# Mutating a minibinder against Wolbachia RadC

The starting design is an 87-residue helical minibinder that lays its second and third helices against the putative DNA repair protein RadC from Wolbachia, possibly a single domain of it. Every structure and effect on binding described here comes from computation, not experiment.

Target sequence: MNKSKEEIEFRILESKGKALLDREIMETFLSAVHERPQAQEIAKNLVNTYTGVGRILGREMDDLKVIEGVTDSAVAMIMCVKETLETSVMD

Starting design: GVKEELKEVIETIKELIEELEEIEKKGIEKRKKNLVITALKAALSRVQKALKLVKEDPAYEDYAEELISNVNIPILLVKRFIKKLKQ

Structure prediction before any mutation:
């Protein structure tokens, strides 16, 4: 009983940590082209819409552009990440 | 130091923009190229502003170091994008 409760609580904490990590990853990429407050807001909107970095990377450029606050520069950064990962997988 | 690193990053970004502007593409590849140029110009503006701030006040050195670290990631990604674009 106690082990089952602890495992459930740990999974909830782990899930929150993953969501925060994904927003931090996106914010870091976007901080190259935006001041941190704007990068944070864009990252939040992307993760809230698509739940994580992997799903964000799977979207087409036009799908990303319609999300509130997302700019051409943000789309370019995401696209470059996607293109790099696709190249690595080809080997 | 930080000022020298900023100057090196500025020159690298300018070189990447020039390289991309000389690559002729059409359709989706041209659109992707133009988006990357837009992002590099945004990064360039931020790094140039950071250099000006650090020259005026050393308190900005920590801000500038963080910006350099963040900008080096897209510099690497853009170099790989250019290699792919030239294939």
């Amino acid at each position: 009983m106690n082990k089952s409760k602890e495992e459930i609580e740990f999974r909830i904490l782990e899930s929150k940590g993953k969501a925060l990590l994904d927003r931090e990853i996106m914010e870091t990429f976007l901080s190259a082209v935006h001041e941190r407050p704007q990068a944070q807001e864009i990252a939040k909107n992307l993760v809230n819409t698509y739940t994580g970095v992997g799903r964000i990377l799977g979207r087409e450029m036009d799908d990303l552009k319609v999300i509130e606050g997302v700019t051409d520069s943000a789309v370019a950064m995401i696209m470059c990440v996607k293109e790099t990962l696709e190249t690595s997988v080809m080997d | 130091g930080v000022k020298e690193e900023l100057k090196e990053v500025i020159e690298t970004i300018k070189e990447l923009i020039e390289e991309l502007e000389e690559i002729e593409k059409k359709g989706i590849e041209k659109r992707k190229k133009n988006l990357v140029i837009t992002a590099l110009k945004a990064a360039l503006s931020r790094v140039q502003k950071a250099l000006k701030l650090v020259k005026e006040d050393p308190a900005y050195e920590d801000y500038a170091e963080e910006l350099i670290s963040n900008v080096n990631i897209p510099i690497l990604l853009v170099k790989r994008f250019i290699k792919k674009l030239k294939q």

On binder helix 2, Arg31, Lys32 and Arg46 form salt bridges with target Asp62, Glu83 and Glu35, respectively. Binder helix 3 covers a largely hydrophobic surface that includes target Phe29, Met77, Cys80 and Val81. Each round mutates the parent, the best design so far. Residues belong to the binder unless assigned to the target.

## Round 1: alanine 42 to isoleucine, arginine 46 to methionine, lysine 84 to arginine

Ala42 rests on target Val33, Arg46 supplements its salt bridge with hydrogen bonds to the backbone of target Ser31 and His34, and Lys84 only grazes the target. Computed binding falls sharply, and no reliable pose emerges. Losing arginine's polar contacts is a plausible, unisolated cause.

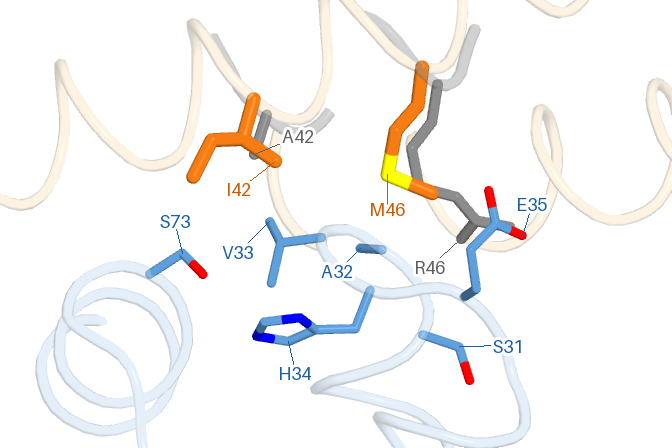
Arginine 46 to methionine and alanine 42 to isoleucine near target Val33 and Glu35, with old side chains gray, new ones orange and target residues blue. The close-ups each come from a single predicted structure, whose polar contacts are dashed; a bond that most other predictions lack is treated as absent in the text.

## Round 2: arginine 31 to asparagine, alanine 43 to leucine, arginine 46 to glutamine

Both arginines make salt bridges, while Ala43 brushes target Ala32 and Val33. The combination is predicted to be strongly deleterious. The binder shifts and both bridges vanish, a loss that Leu43's closer packing apparently cannot repay.

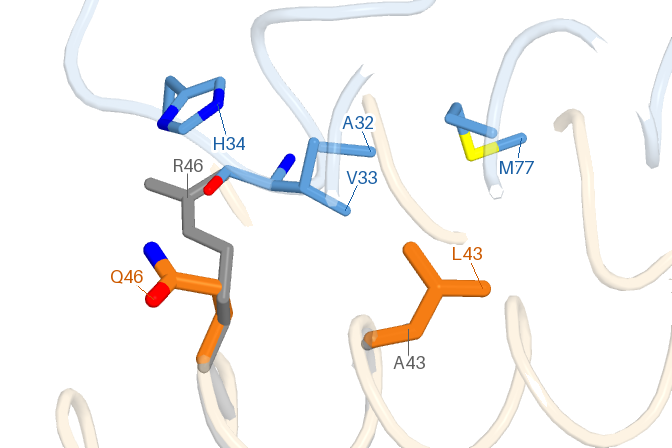
Arginine 46 to glutamine and alanine 43 to leucine near target Ala32 and Val33, with the parent laid onto the new pose.

## Round 3: isoleucine 28 to phenylalanine, alanine 39 to glutamine, alanine 42 to tyrosine

Ile28 skims target Met61, and the alanines sit against target Ser73 and Val33. Predicted binding weakens greatly. The binder cannot be placed with confidence, perhaps because the added bulk keeps helix 2 from seating.

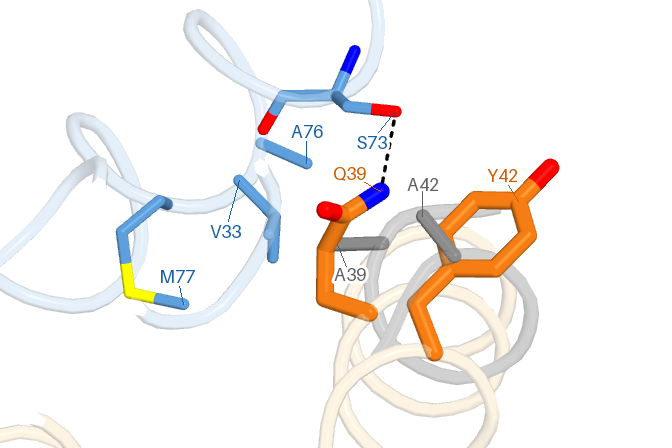
Alanine 39 to glutamine and alanine 42 to tyrosine near target Val33 and Ser73.

## Round 4: alanine 42 to aspartate, glutamate 66 to aspartate, arginine 80 to histidine

Ala42 touches target Val33, Glu66 pairs with target Arg36, and Arg80 leans on target Thr84. Computed binding goes up, and this design becomes the parent. All three contacts survive, while Asp42 and Asn70 gain hydrogen bonds to target Ser73 and Ser31, respectively. Satisfying these serines may help, although no single mutation can take the credit.

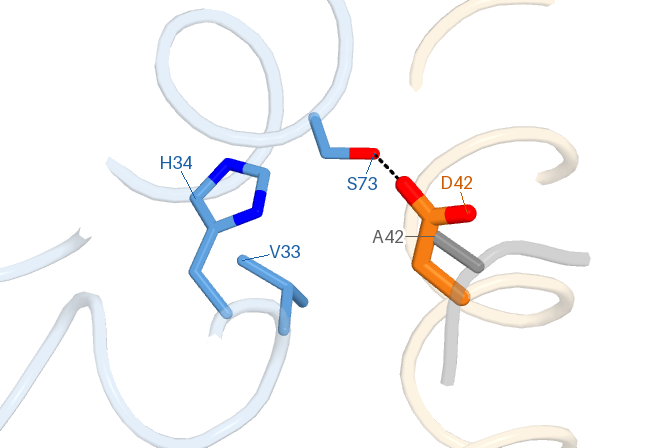
Alanine 42 to aspartate beside target Val33, His34 and Ser73.

## Round 5: asparagine 70 to lysine, leucine 77 to tyrosine, histidine 80 to arginine

Asn70 hydrogen-bonds to target Ser31, Leu77 contacts target Phe29, Val81 and Thr84, and His80 shares that threonine. The mutations are predicted to weaken binding. Tyr77 adds target Cys80 and Lys84 pairs with target Glu83, but Lys70 lacks the hydrogen bond. Extra contacts evidently need not mean a better fit.

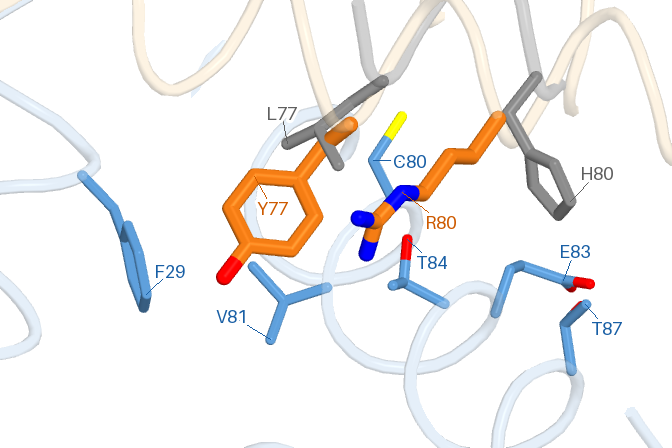
Leucine 77 to tyrosine and histidine 80 to arginine near target Phe29, Cys80 and Thr84.

## Round 6: alanine 43 to histidine

Ala43 lies just within reach of target Ala32 and Val33. Computed binding drops steeply. His43 hydrogen-bonds to the backbone of target Ala32, but Asp42, Asn70 and Val71 lose contacts nearby, suggesting that the ring wedges the surfaces apart.

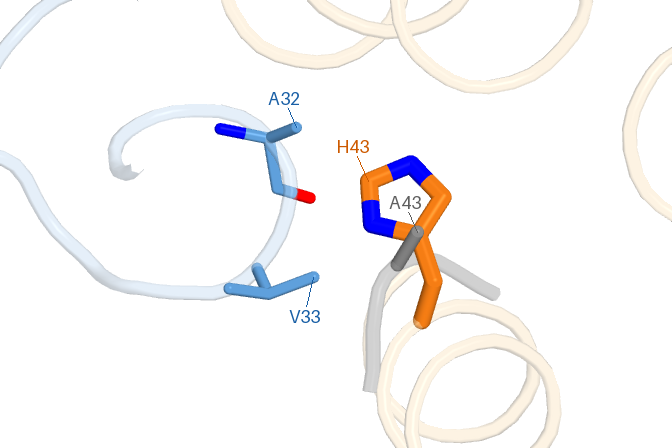
Alanine 43 to histidine against target Ala32 and Val33.

## Round 7: valine 9 to threonine

Val9, on helix 1, has no lasting contact with the target. The mutation is predicted to be neutral and is not kept. Thr9 likewise stays out of the interface, which probably explains the tolerance.

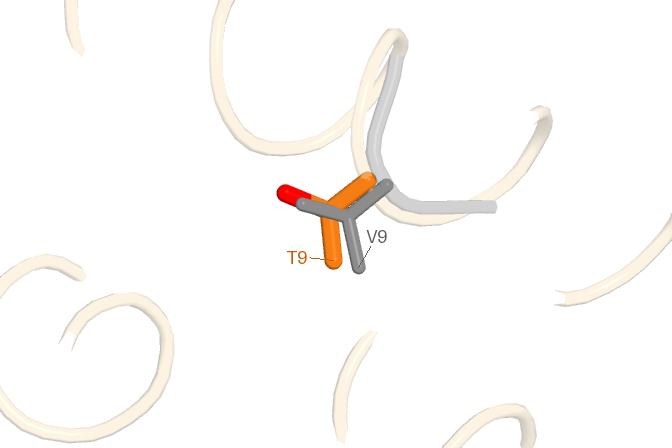
Valine 9 to threonine, with no target residue close enough to draw.

## Round 8: alanine 43 to glutamine

The methyl group of Ala43 faces target Ala32 and Val33. Replacing it is predicted to be highly deleterious, leaving no dependable pose. Together with histidine, this suggests that the site has little room even for a flexible side chain.

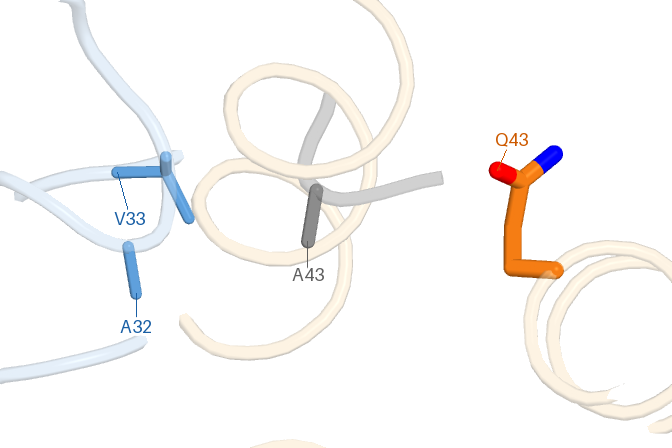
Alanine 43 to glutamine, laid onto the parent's pose beside target Ala32 and Val33.

## Round 9: arginine 46 to threonine

Arg46 grips the target's helix end and loop from Ser31 to Glu35. Computed binding goes down sharply. Thr46 makes no stable contact, and Tyr63 loses its hydrogen bond to target Glu35. The site seems to need arginine's reach and its charged, hydrogen-donating tip.

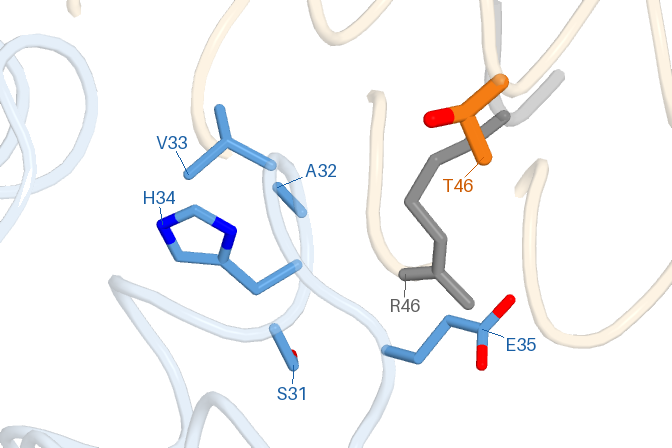
Arginine 46 to threonine opposite target Ser31 through Glu35.

## Round 10: arginine 31, lysine 32 and aspartate 42, each to glutamate

Arg31 and Lys32 pair with target Asp62 and Glu83, and Asp42 hydrogen-bonds to target Ser73. A large loss of binding is predicted. Glu31 finds target Lys65, but both original bridges become like-charge encounters, and Glu42 misses the serine. Repulsion probably contributes.

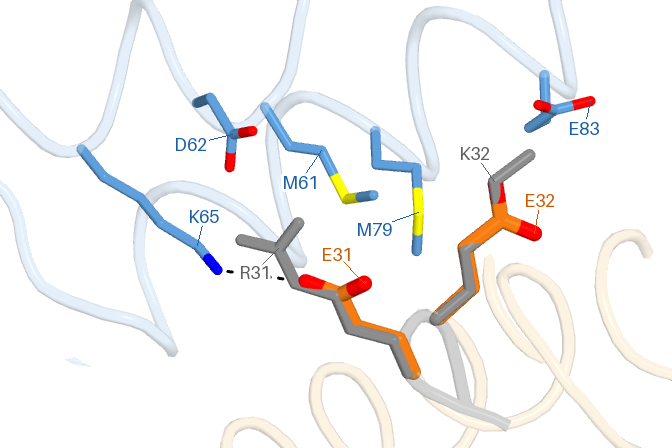
Arginine 31 and lysine 32 to glutamate near target Asp62, Lys65 and Glu83.

## Round 11: valine 71 to serine

Val71 sits against target Ala32. Computed binding hardly moves, so the parent stays. Ser71 makes only glancing contact, while Arg46 gains a hydrogen bond to that alanine's backbone, possibly compensating.

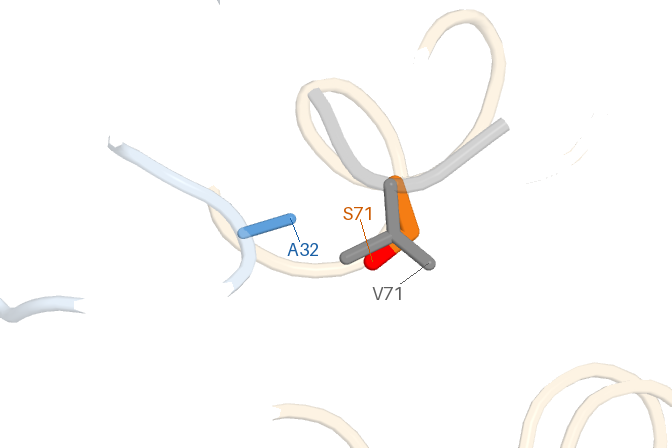
Valine 71 to serine beside target Ala32.

## Round 12: threonine 38 to histidine, arginine 46 to threonine, lysine 84 to arginine

Thr38 grazes target Asp72 and Ser73, Arg46 holds the target loop, and Lys84 skims target Glu83 and Thr87. The set is predicted to weaken binding greatly. His38 packs more closely and Arg84 hydrogen-bonds to target Thr87, but Thr46 scarcely reaches the target. Given round 9, losing Arg46 likely suffices.

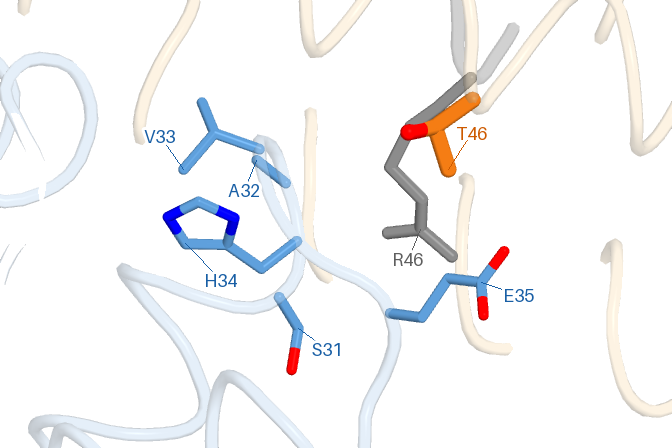
Arginine 46 to threonine near target Val33, His34 and Glu35.

## Round 13: threonine 38 to serine, aspartate 42 to glutamate, histidine 80 to arginine

Thr38 brushes target Ser73, Asp42 hydrogen-bonds to it, and His80 touches target Thr84. Computed binding is far lower. Ser38 stays peripheral and Arg80 keeps the threonine contact, but Glu42 again lacks the hydrogen bond. Its extra methylene may misplace the carboxylate, though this mutation is never tested alone.

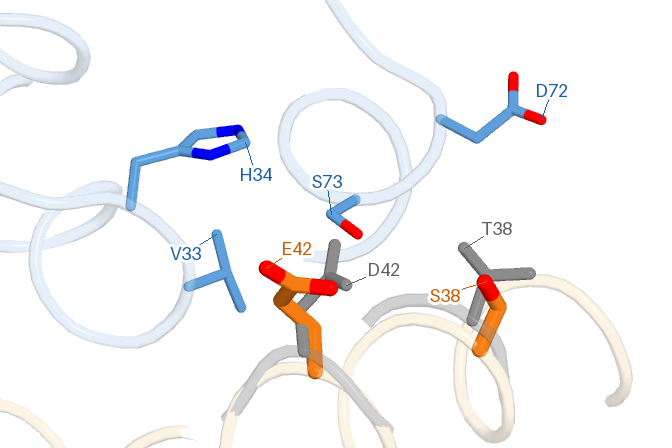
Aspartate 42 to glutamate and threonine 38 to serine near target Val33, Asp72 and Ser73.

## Round 14: histidine 80 to lysine

His80 lies on target Thr84. The predicted effect is neutral, and histidine is retained. Lys80 largely gives up the contact, implying that this packing matters little.

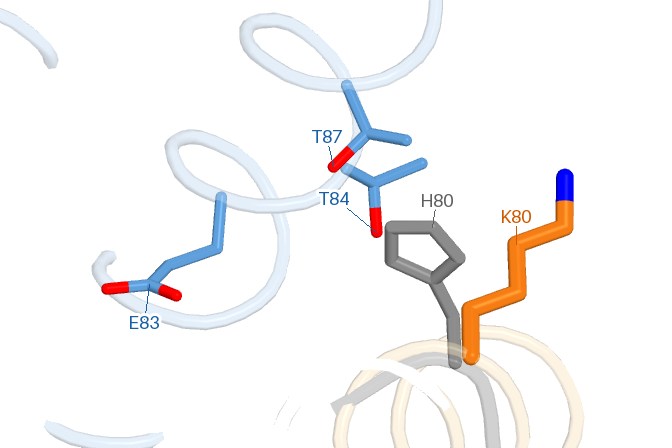
Histidine 80 to lysine near target Glu83, Thr84 and Thr87.

## Round 15: alanine 39 to asparagine

Ala39 nestles against target Ser73. The mutation is predicted to be deleterious. Asn39 hydrogen-bonds to that serine's backbone and reaches target Ala76, while contacts along helix 3 rearrange. The contacts do not clearly explain the loss, although burying an amide can be costly.

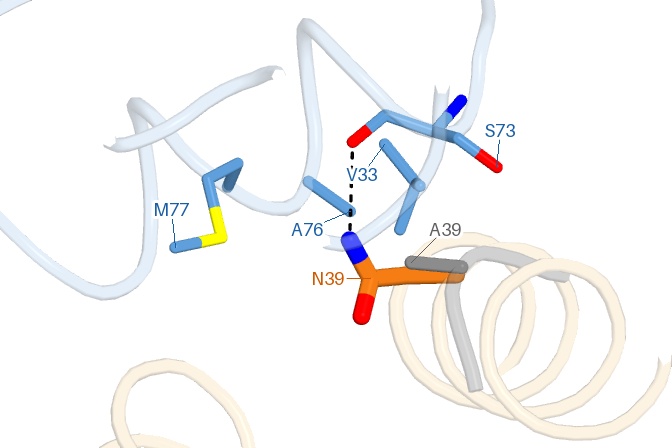
Alanine 39 to asparagine against target Ser73 and Ala76.

## Round 16: proline 74 to alanine

Pro74, within helix 3, touches target Ala32 and Met77. The mutation is predicted to be beneficial and is carried forward. Ala74 keeps the methionine contact, and Asn70 trades its hydrogen bond for packing against target Ser31 and Ala32. Proline lacks a backbone amide hydrogen, so removing it may let the helix settle more regularly.

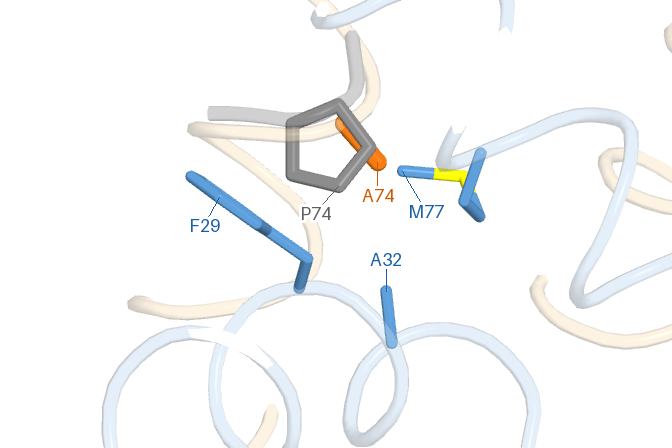
Proline 74 to alanine among target Phe29, Ala32 and Met77.

## Round 17: isoleucine 28 to leucine

In the new parent, Ile28 rests on target Met61. Computed binding is essentially unchanged, and isoleucine stays. Leu28 makes lighter contact, so this packing appears dispensable.

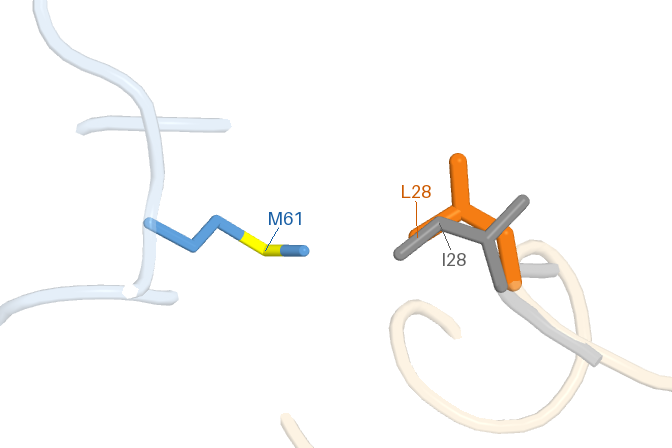
Isoleucine 28 to leucine beside target Met61.

## Round 18: leucine 35 to phenylalanine, threonine 38 to asparagine, isoleucine 73 to methionine

Leu35 contacts target Asp72 and Ala76, Thr38 skims target Asp72 and Ser73, and Ile73 meets target Phe29. Computed binding goes down. Asn38 remains marginal, Met73 adds target Thr28, and Phe35 leaves target Ala76 for target Met61 and Val75. Ile28 and Arg31 lose that methionine, perhaps displaced by the ring.

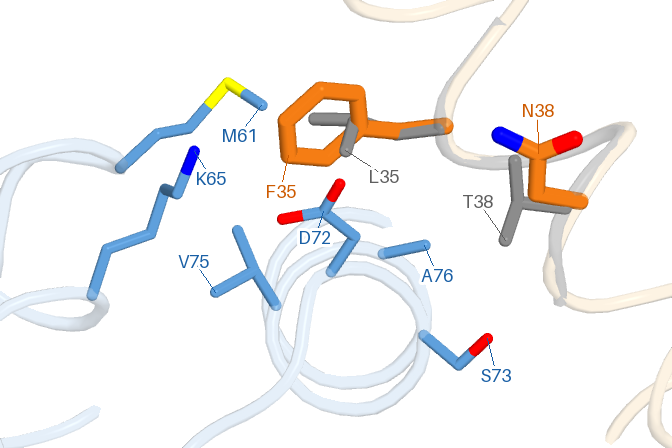
Leucine 35 to phenylalanine and threonine 38 to asparagine near target Met61, Asp72 and Val75.

## Round 19: alanine 74 to glycine

Ala74 abuts target Met77. The mutation is predicted to be neutral and is not adopted. Gly74 hardly touches the target, suggesting that round 16 owes more to removing proline than to alanine's packing.

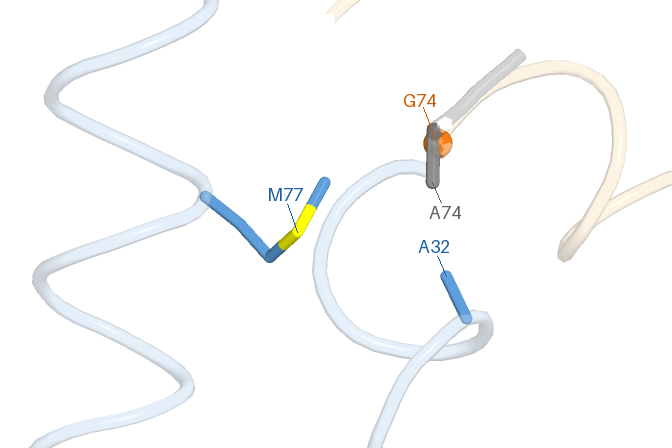
Alanine 74 to glycine near target Ala32 and Met77.

## The resulting design

The best design overall comes from round 16: GVKEELKEVIETIKELIEELEEIEKKGIEKRKKNLVITALKDALSRVQKALKLVKEDPAYEDYAEDLISNVNIAILLVKHFIKKLKQ

It carries alanine 42 to aspartate, glutamate 66 to aspartate, proline 74 to alanine and arginine 80 to histidine. Its predicted binding is far better than the starting design's, and its interface is modelled with confidence.

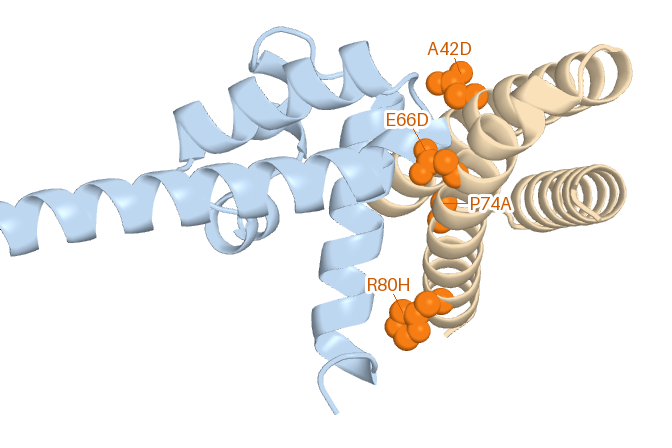
The final complex, with the target pale blue, the binder pale orange and the mutated side chains as orange spheres.

## What this target wants

The predictions favor arginine at binder position 46, reaching target Glu35 and the nearby backbone. They also favor alanine at 39 and 43, where every design with a larger residue fares worse. Combined mutations suggest, less firmly, positive charges at 31 and 32 and a short aspartate at 42, facing target Ser73.

On helix 3, the favored design pairs Asp66 with target Arg36, covers the hydrophobic surface with Ile73, Leu77 and Phe81, and has a small residue other than proline at 74. Positions 9, 28, 71 and 80 tolerate the single mutations tried. The predictions argue against shortening Arg46, setting acids opposite target Asp62 and Glu83, and crowding helix 2, even for an extra hydrogen bond.